# Tuning a nanobody against a GIY-YIG domain protein

The target is a GIY-YIG domain-containing protein from Alphaproteobacteria.

Target sequence: MREGAKGGWVYIMADRYRGTIYVGVTADIVARVDHHKRGIGSDFCARYGLGRLVWMEFGEDIRACIEQEKRLKRWRRAWKFDLIERDNPLWRDISETAV

Starting nanobody, numbered sequentially along the chain: EVQLVESGGGLVQPGGSLRLSCAASGFTFYHNTMYWVRQAPGKGLEWVSEISFILNGKKYPQSVRGRFTISRDNAKNTLYLQMNSLRPEDTAVYYCAKRPGLLGLYGDPLDGLVRGQGTLVTVSS

A model of the two together, with the target as the first chain:
């Protein structure tokens, strides 16, 4: 294991096409998405049924991912939708591609 | 350090074909959306193709749609561009590229791209 080389993911969960969204950051996207789908990842996601992973992006440095997650949370809703739809126009659950 | 090394360019007649390759290292290739961009003599950069890592979505401008195909081999950390039915206006230096960091620049995917040295494609009789 390389010391000091830690990557991470910034991601968006949703309940449906253009629905309620949750922005998060994690070092382990597979485990974190599983927690969200089981309703133990976030009270917000559990309350609103946000079990669909609709967007994700990898960063080589988890600290940079945390800063970008903060910035993304402040984006307008329409800009977040544009971001998702660039690669996932139908808001498909992409959790199966998270490896 | 990030390295992108393009190859496969050359002189080809109109209507011909070329396959460009890009060897990538220094970053997690399979987690990155990859791009081909080109620069004709005396012109600015023009994006040519994009392949998303999420759903392997491929995107092309109208100028090359139906003629160019982007692909990737994650096991070899290699990006490809198959160029068919080449035209003189395709003459350019072609660059393999990635975004410089997370989210990149909002709005313009060409701004701030990390690119290799390029490979020259000349389409001429």

All structures here are computer models, and all binding effects are predicted from them rather than measured.

## 1. Leu102 to phenylalanine

Phenylalanine in place of Leu102, in the binder's CDR3 loop, is predicted to improve binding. Leucine sits against the target's Val10, Glu57, Phe58, Cys65 and Gln68. The ring keeps those neighbors and also reaches Gly59 and Ala64, suggesting that it fills the site more completely. This mutant becomes the working design.

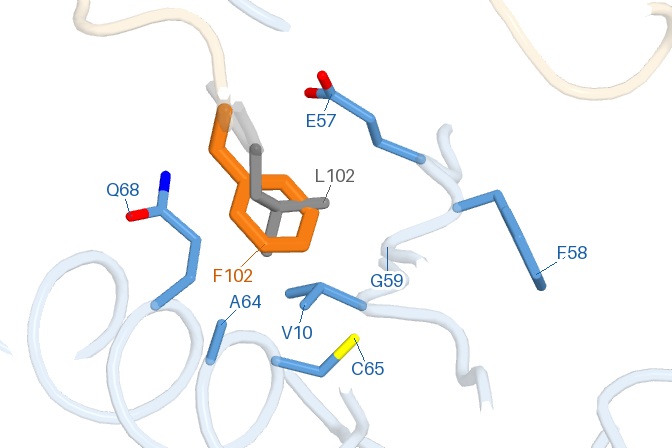
Phenylalanine (orange) in place of Leu102 (gray), with target Val10, Glu57, Phe58, Gly59, Ala64, Cys65 and Gln68 in blue. Throughout, dashed lines are the polar contacts of just the one model drawn; the description keeps to bonds found in a majority of the models.

## 2. Arg99 to leucine

With leucine in place of Arg99, also in CDR3, the mutant ranks worse than the working design. Arginine forms a salt bridge with target Glu57, while uncharged leucine finds no lasting partner, which probably accounts for the drop. Binder Ser52 also loses its hydrogen bond to target Asp87.

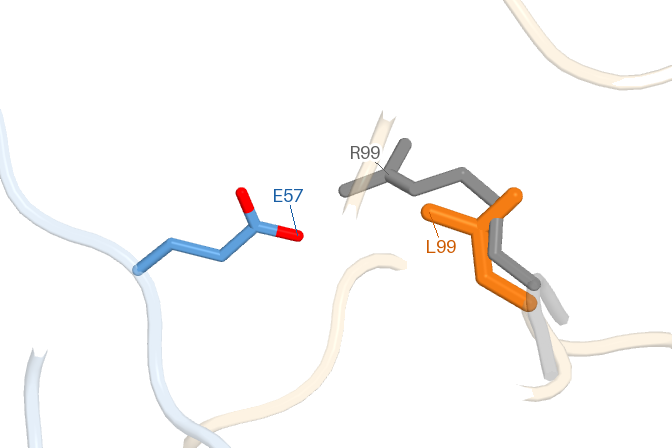
Leucine in place of Arg99, with target Glu57.

## 3. Phe53 to glutamine

Glutamine in place of Phe53, in CDR2, is predicted to impair binding. The ring's contact with target Trp9 and Met56 gives way to a hydrogen bond to the target backbone at Thr97, and binder Ser52 again lets go of target Asp87. A polar side chain seems poorly suited to these greasy surroundings.

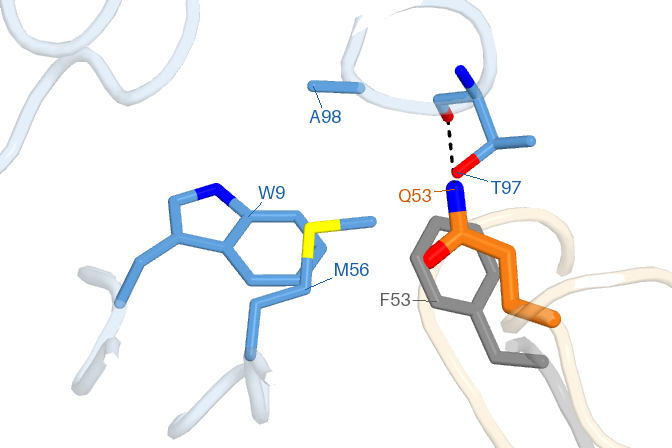
Glutamine in place of Phe53, with target Trp9, Met56, Thr97 and Ala98.

## 4. Phe53 to serine

Serine in place of Phe53 ranks worse. It makes no consistent contact where the ring meets target Trp9 and Met56, and binder Ile54 parts from target Trp55. Polarity may again be the problem, and the working design is unchanged.

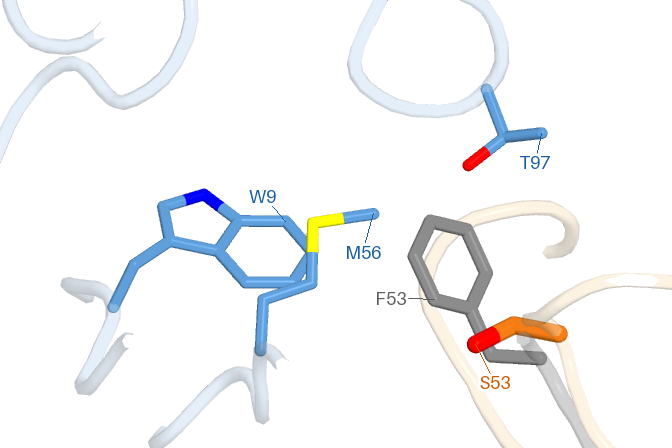
Serine in place of Phe53, with target Trp9, Met56 and Thr97.

## 5. Phe102 to isoleucine

Putting isoleucine in place of Phe102 is predicted to diminish binding. It occupies the same site but misses target Phe58 and Gly59. Nearby, binder Leu103 and Leu105 lose touch with target Arg86 and Trp79, respectively. Both side chains are hydrophobic, so the ring's advantage likely lies in its size and flat shape.

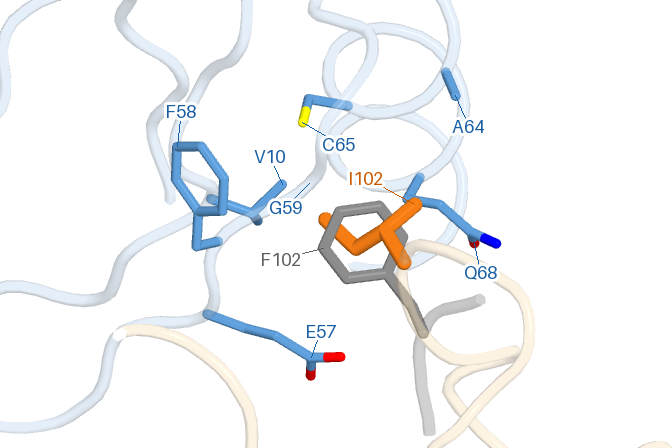
Isoleucine in place of Phe102, with target Val10, Glu57, Phe58, Gly59, Ala64, Cys65 and Gln68.

## 6. Leu105 to methionine

Methionine in place of Leu105, in CDR3, leaves predicted binding about the same. Either side chain rests against target Trp75 and Trp79, whose broad rings suit a nonpolar partner. The working design keeps leucine.

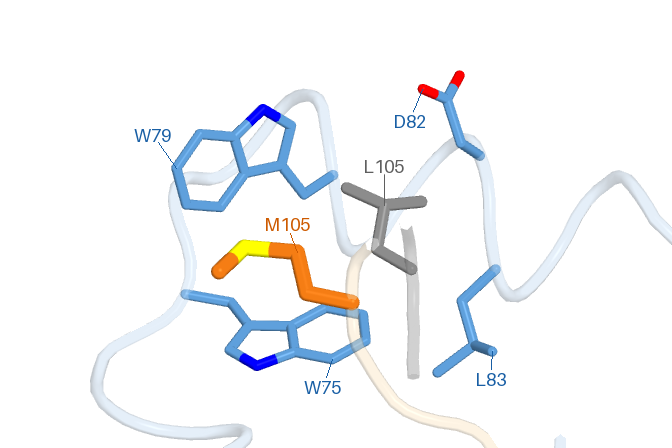
Methionine in place of Leu105, with target Trp75, Trp79, Asp82 and Leu83.

## 7. Leu105 to isoleucine

The mutant with isoleucine in place of Leu105 ranks about level with the working design and is set aside. Contact with target Trp75 and Trp79 persists, so this surface appears indifferent to where the side chain branches.

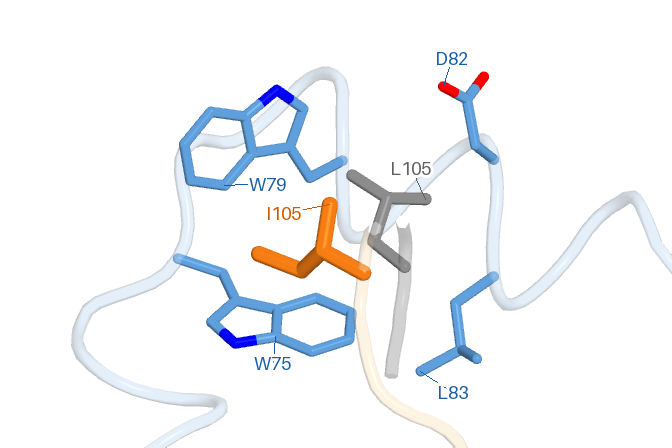
Isoleucine in place of Leu105, with target Trp75, Trp79, Asp82 and Leu83.

## 8. Leu105 to glutamate

Glutamate in place of Leu105 is predicted to make little difference to binding. It leaves the target's tryptophans for a salt bridge with target Arg71, while binder Leu103 gains contact with target Leu83 and a backbone hydrogen bond to target Glu57. The new interactions plausibly offset the lost hydrophobic contact. Leucine stays.

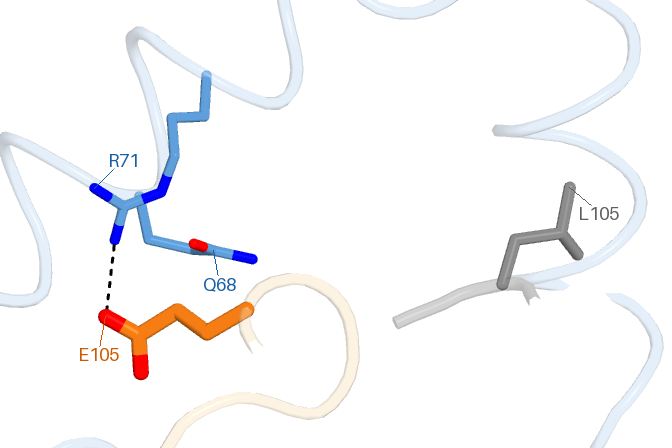
Glutamate in place of Leu105, with target Gln68 and Arg71 and the old binder overlaid on the new pose.

## 9. His31 to leucine

In CDR1, leucine in place of His31 ranks worse. Both residues lie against target Trp9 and Phe58, so the direct contacts don't explain the result. Histidine's flat ring may fit these aromatics better, or the cost may arise elsewhere: binder Ile54 and Leu103 disengage from target Trp55 and Arg86, respectively.

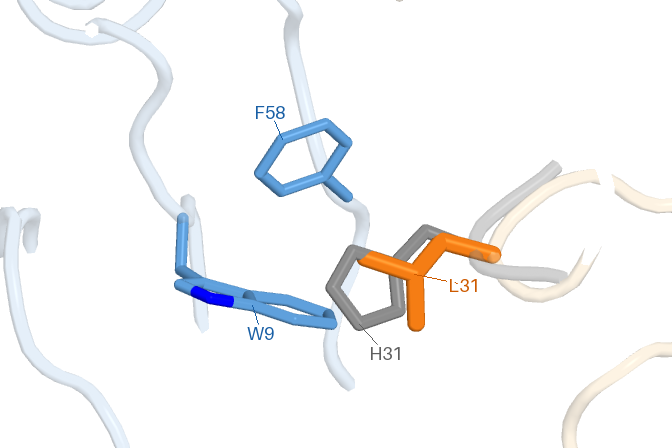
Leucine in place of His31, with target Trp9 and Phe58.

## 10. Arg99 to glutamate

Glutamate in place of Arg99 is predicted to impair binding severely. The mutant cannot be placed reliably on the target, so its contacts are unknown. A likely cause is that reversing the charge turns arginine's attraction to target Glu57 into repulsion, which would fit the smaller penalty for neutral leucine.

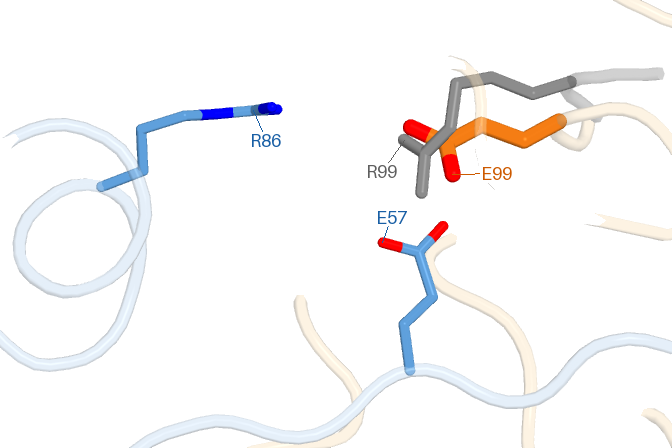
Glutamate in place of Arg99, with target Glu57 and Arg86.

## 11. Thr28 to lysine

With lysine in place of Thr28, in CDR1, the ranking hardly moves. Threonine's side-chain hydrogen bond to target Glu60 disappears, but the backbone bond to that residue and the contact with target Phe58 remain. The hydroxyl looks dispensable, though lysine offers no gain and is not kept.

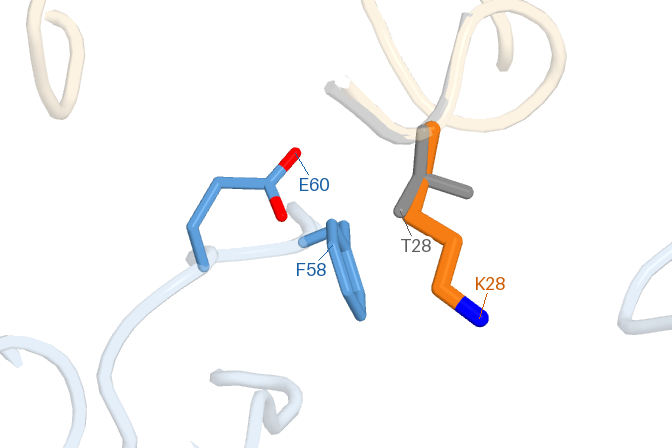
Lysine in place of Thr28, with target Phe58 and Glu60.

## 12. Phe53 to valine

Valine in place of Phe53 is predicted to boost binding, and it enters the working design. Its own contacts don't explain why: it gives up target Trp9 and Met56 and only grazes target Thr97.

Elsewhere, hydrogen bonds appear from binder Asn32 to target Glu60 and from the binder's Leu103 backbone to target Glu57, although binder Thr28 leaves target Phe58. Perhaps a compact side chain lets the loops settle better, provided it is nonpolar, unlike serine.

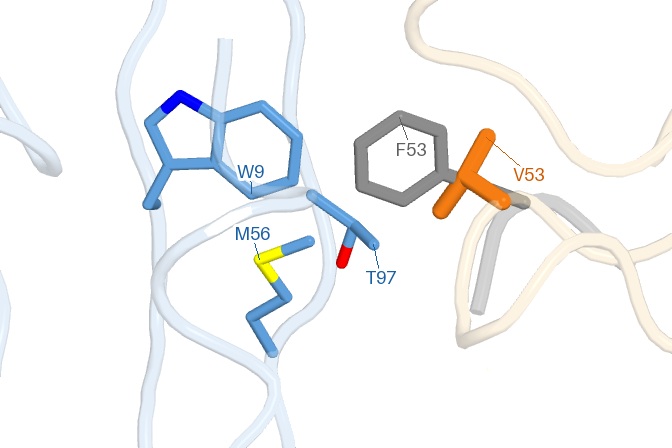
Valine in place of Phe53, with target Trp9, Met56 and Thr97.

## 13. Gly101 to tyrosine

Tyrosine in place of Gly101, in CDR3, ranks worse than the updated working design. Glycine merely brushes target Glu57, whereas tyrosine lies against target Gly59 and Glu60 and hydrogen-bonds to the latter. However, binder Arg99 loses its salt bridge, binder Asn32 its hydrogen bond, and binder Ile54 its contact with target Met56. The added bulk seems to disturb more than it contributes.

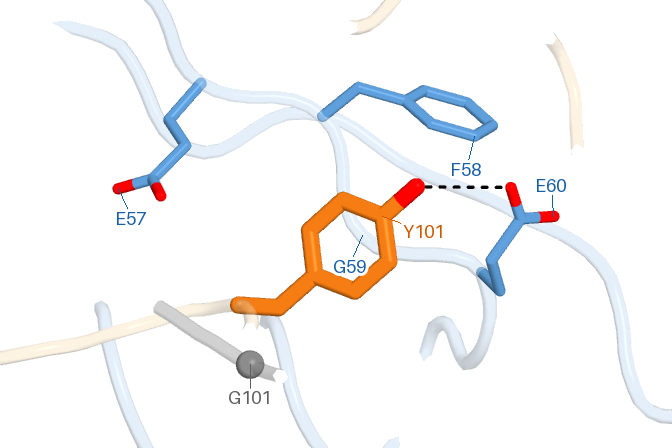
Tyrosine in place of Gly101, with target Glu57, Phe58, Gly59 and Glu60.

## 14. Phe102 to leucine

Restoring leucine in place of Phe102 is predicted to diminish binding. The smaller side chain keeps target Glu57, Gly59, Cys65 and Gln68 as neighbors but falls short of Val10, Phe58 and Ala64. The preference for a ring thus holds with Val53 in the binder, and phenylalanine stays.

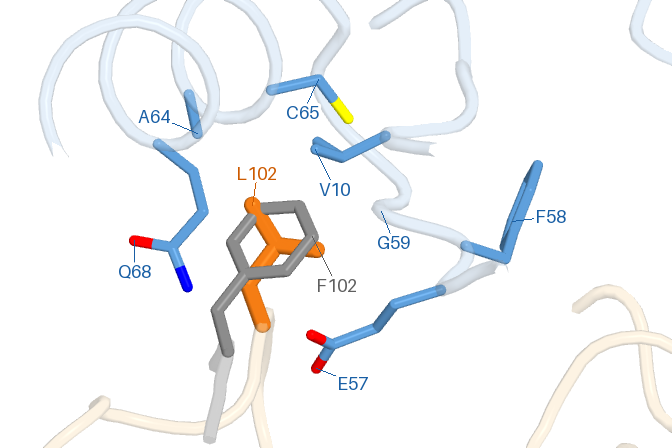
Leucine in place of Phe102, with target Val10, Glu57, Phe58, Gly59, Ala64, Cys65 and Gln68.

## 15. Asn32 to phenylalanine

The mutant with phenylalanine in place of Asn32, in CDR1, ranks better and becomes the working design. Asparagine's hydrogen bond to target Glu60 is traded for a ring lying against target Phe58 and Glu60, and binder Leu105 gains contact with target Asp82. Covering this surface apparently outweighs losing both that bond and the one from binder Thr28's backbone to the same glutamate.

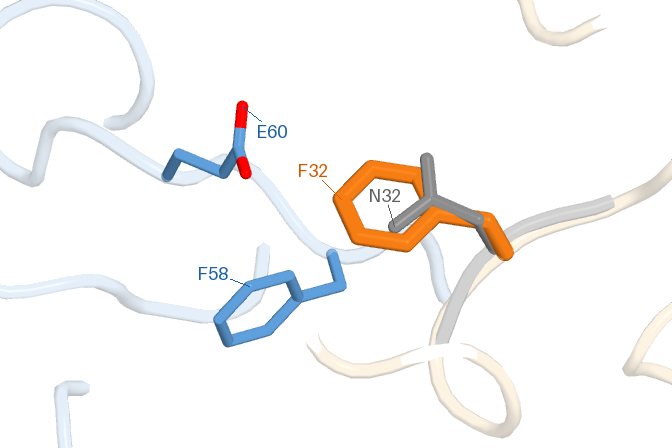
Phenylalanine in place of Asn32, with target Phe58 and Glu60.

## 16. Ser52 to alanine

Alanine in place of Ser52, in CDR2, has little predicted effect on binding. Without a hydroxyl it cannot hydrogen-bond to target Asp87, but it still touches that residue. The bond may be worth little because water can take its place. Serine is retained.

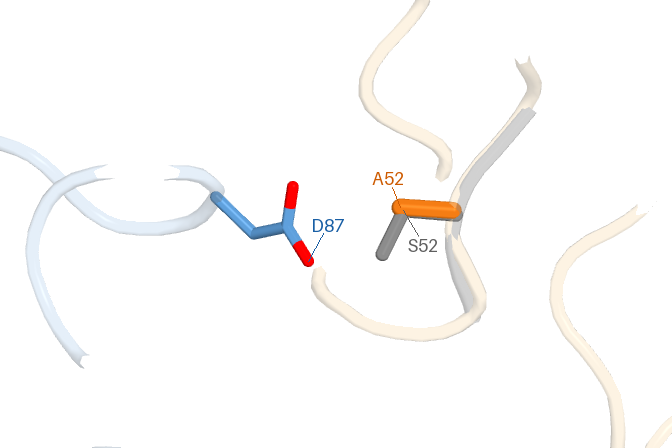
Alanine in place of Ser52, with target Asp87.

## 17. Tyr30 to phenylalanine

Phenylalanine in place of Tyr30, in CDR1, ranks about the same and is not adopted. Both rings lean on target Val99, a nonpolar contact that presumably has no use for tyrosine's hydroxyl.

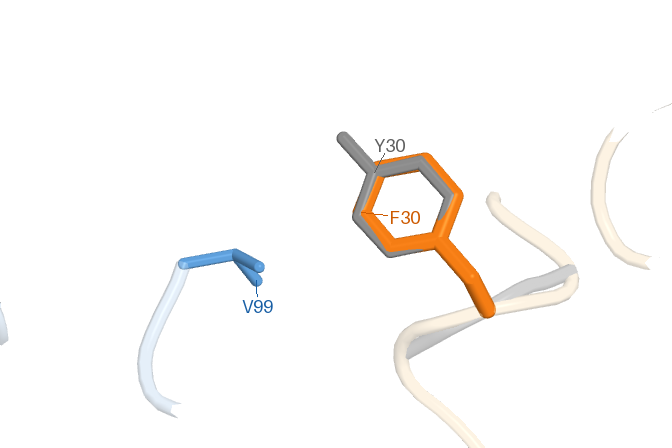
Phenylalanine in place of Tyr30, with target Val99.

## 18. Pro109 to isoleucine

With isoleucine in place of Pro109, in CDR3, predicted binding is essentially unchanged. Proline has no regular partner on the target, and isoleucine only skims target Arg86, probably too lightly to matter. Proline remains.

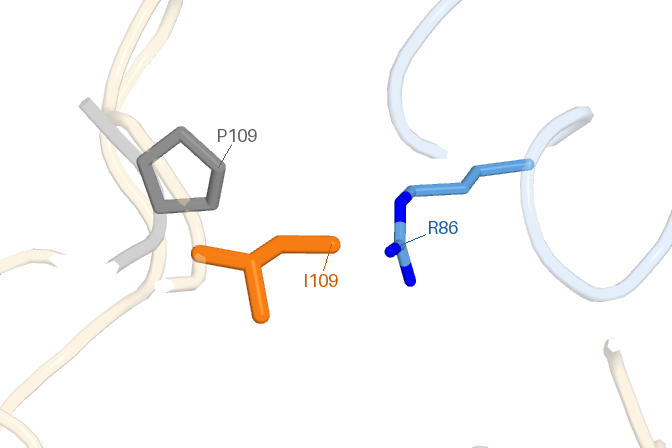
Isoleucine in place of Pro109, with target Arg86.

## 19. Pro100 to threonine

Threonine in place of Pro100, in CDR3, is predicted to improve binding, and the replacement is kept. Proline makes no stable contact, and threonine only just reaches target Glu60. Meanwhile, binder Arg99 loses its salt bridge to target Glu57, and binder Phe102 slips off target Phe58. These contacts don't explain the gain, though removing proline's backbone constraint may let the loop sit more comfortably.

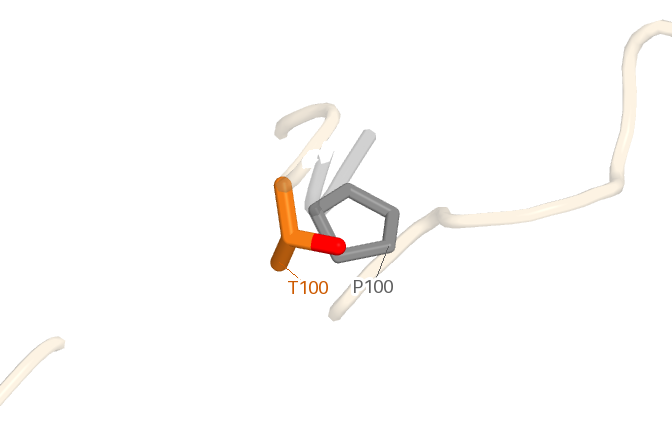
Threonine in place of the binder's Pro100.

## The final design

The best design carries Phe32, Val53, Thr100 and Phe102. It ranks far better than the starting nanobody, and its interface is modeled with confidence.

Final sequence: EVQLVESGGGLVQPGGSLRLSCAASGFTFYHFTMYWVRQAPGKGLEWVSEISVILNGKKYPQSVRGRFTISRDNAKNTLYLQMNSLRPEDTAVYYCAKRTGFLGLYGDPLDGLVRGQGTLVTVSS

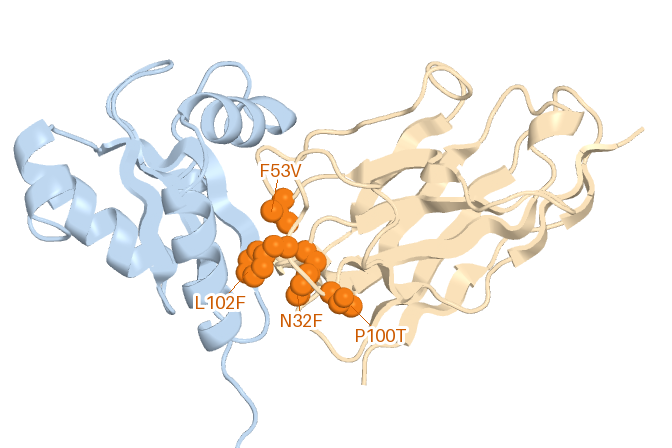
The final complex, with the target pale blue, the binder pale orange and the replaced side chains as orange spheres.

## What this target wants from a binder

The predictions favor an aromatic ring at binder position 102, in the site lined by target Val10, Ala64, Cys65 and Gln68, where phenylalanine outranks leucine and isoleucine. They also favor rings around target Phe58, supplied by binder His31 and Phe32.

At binder position 53, compact, nonpolar valine does best. Beside it, binder Ile54 and Leu55 cover target Ile94, and binder Lys59 pairs with target Asp87. The final model also has salt bridges from binder Glu50 to target Arg86 and from binder Lys98 to target Glu60, though none of these supporting residues is tested by replacement.

In CDR3, the predictions prefer threonine to proline at 100, glycine to tyrosine at 101, and arginine to leucine or glutamate at 99. Arginine's salt bridge is absent from the final model, so positive charge near the target's acidic patch may matter more than that exact pairing. Binder position 105 accepts varied side chains, and the replacements tried at 28, 30, 52 and 109 make little difference.

The predictions argue against polar residues at binder position 53, smaller aliphatic ones at 102, leucine at 31, bulk at 101 and, most strongly, negative charge at 99.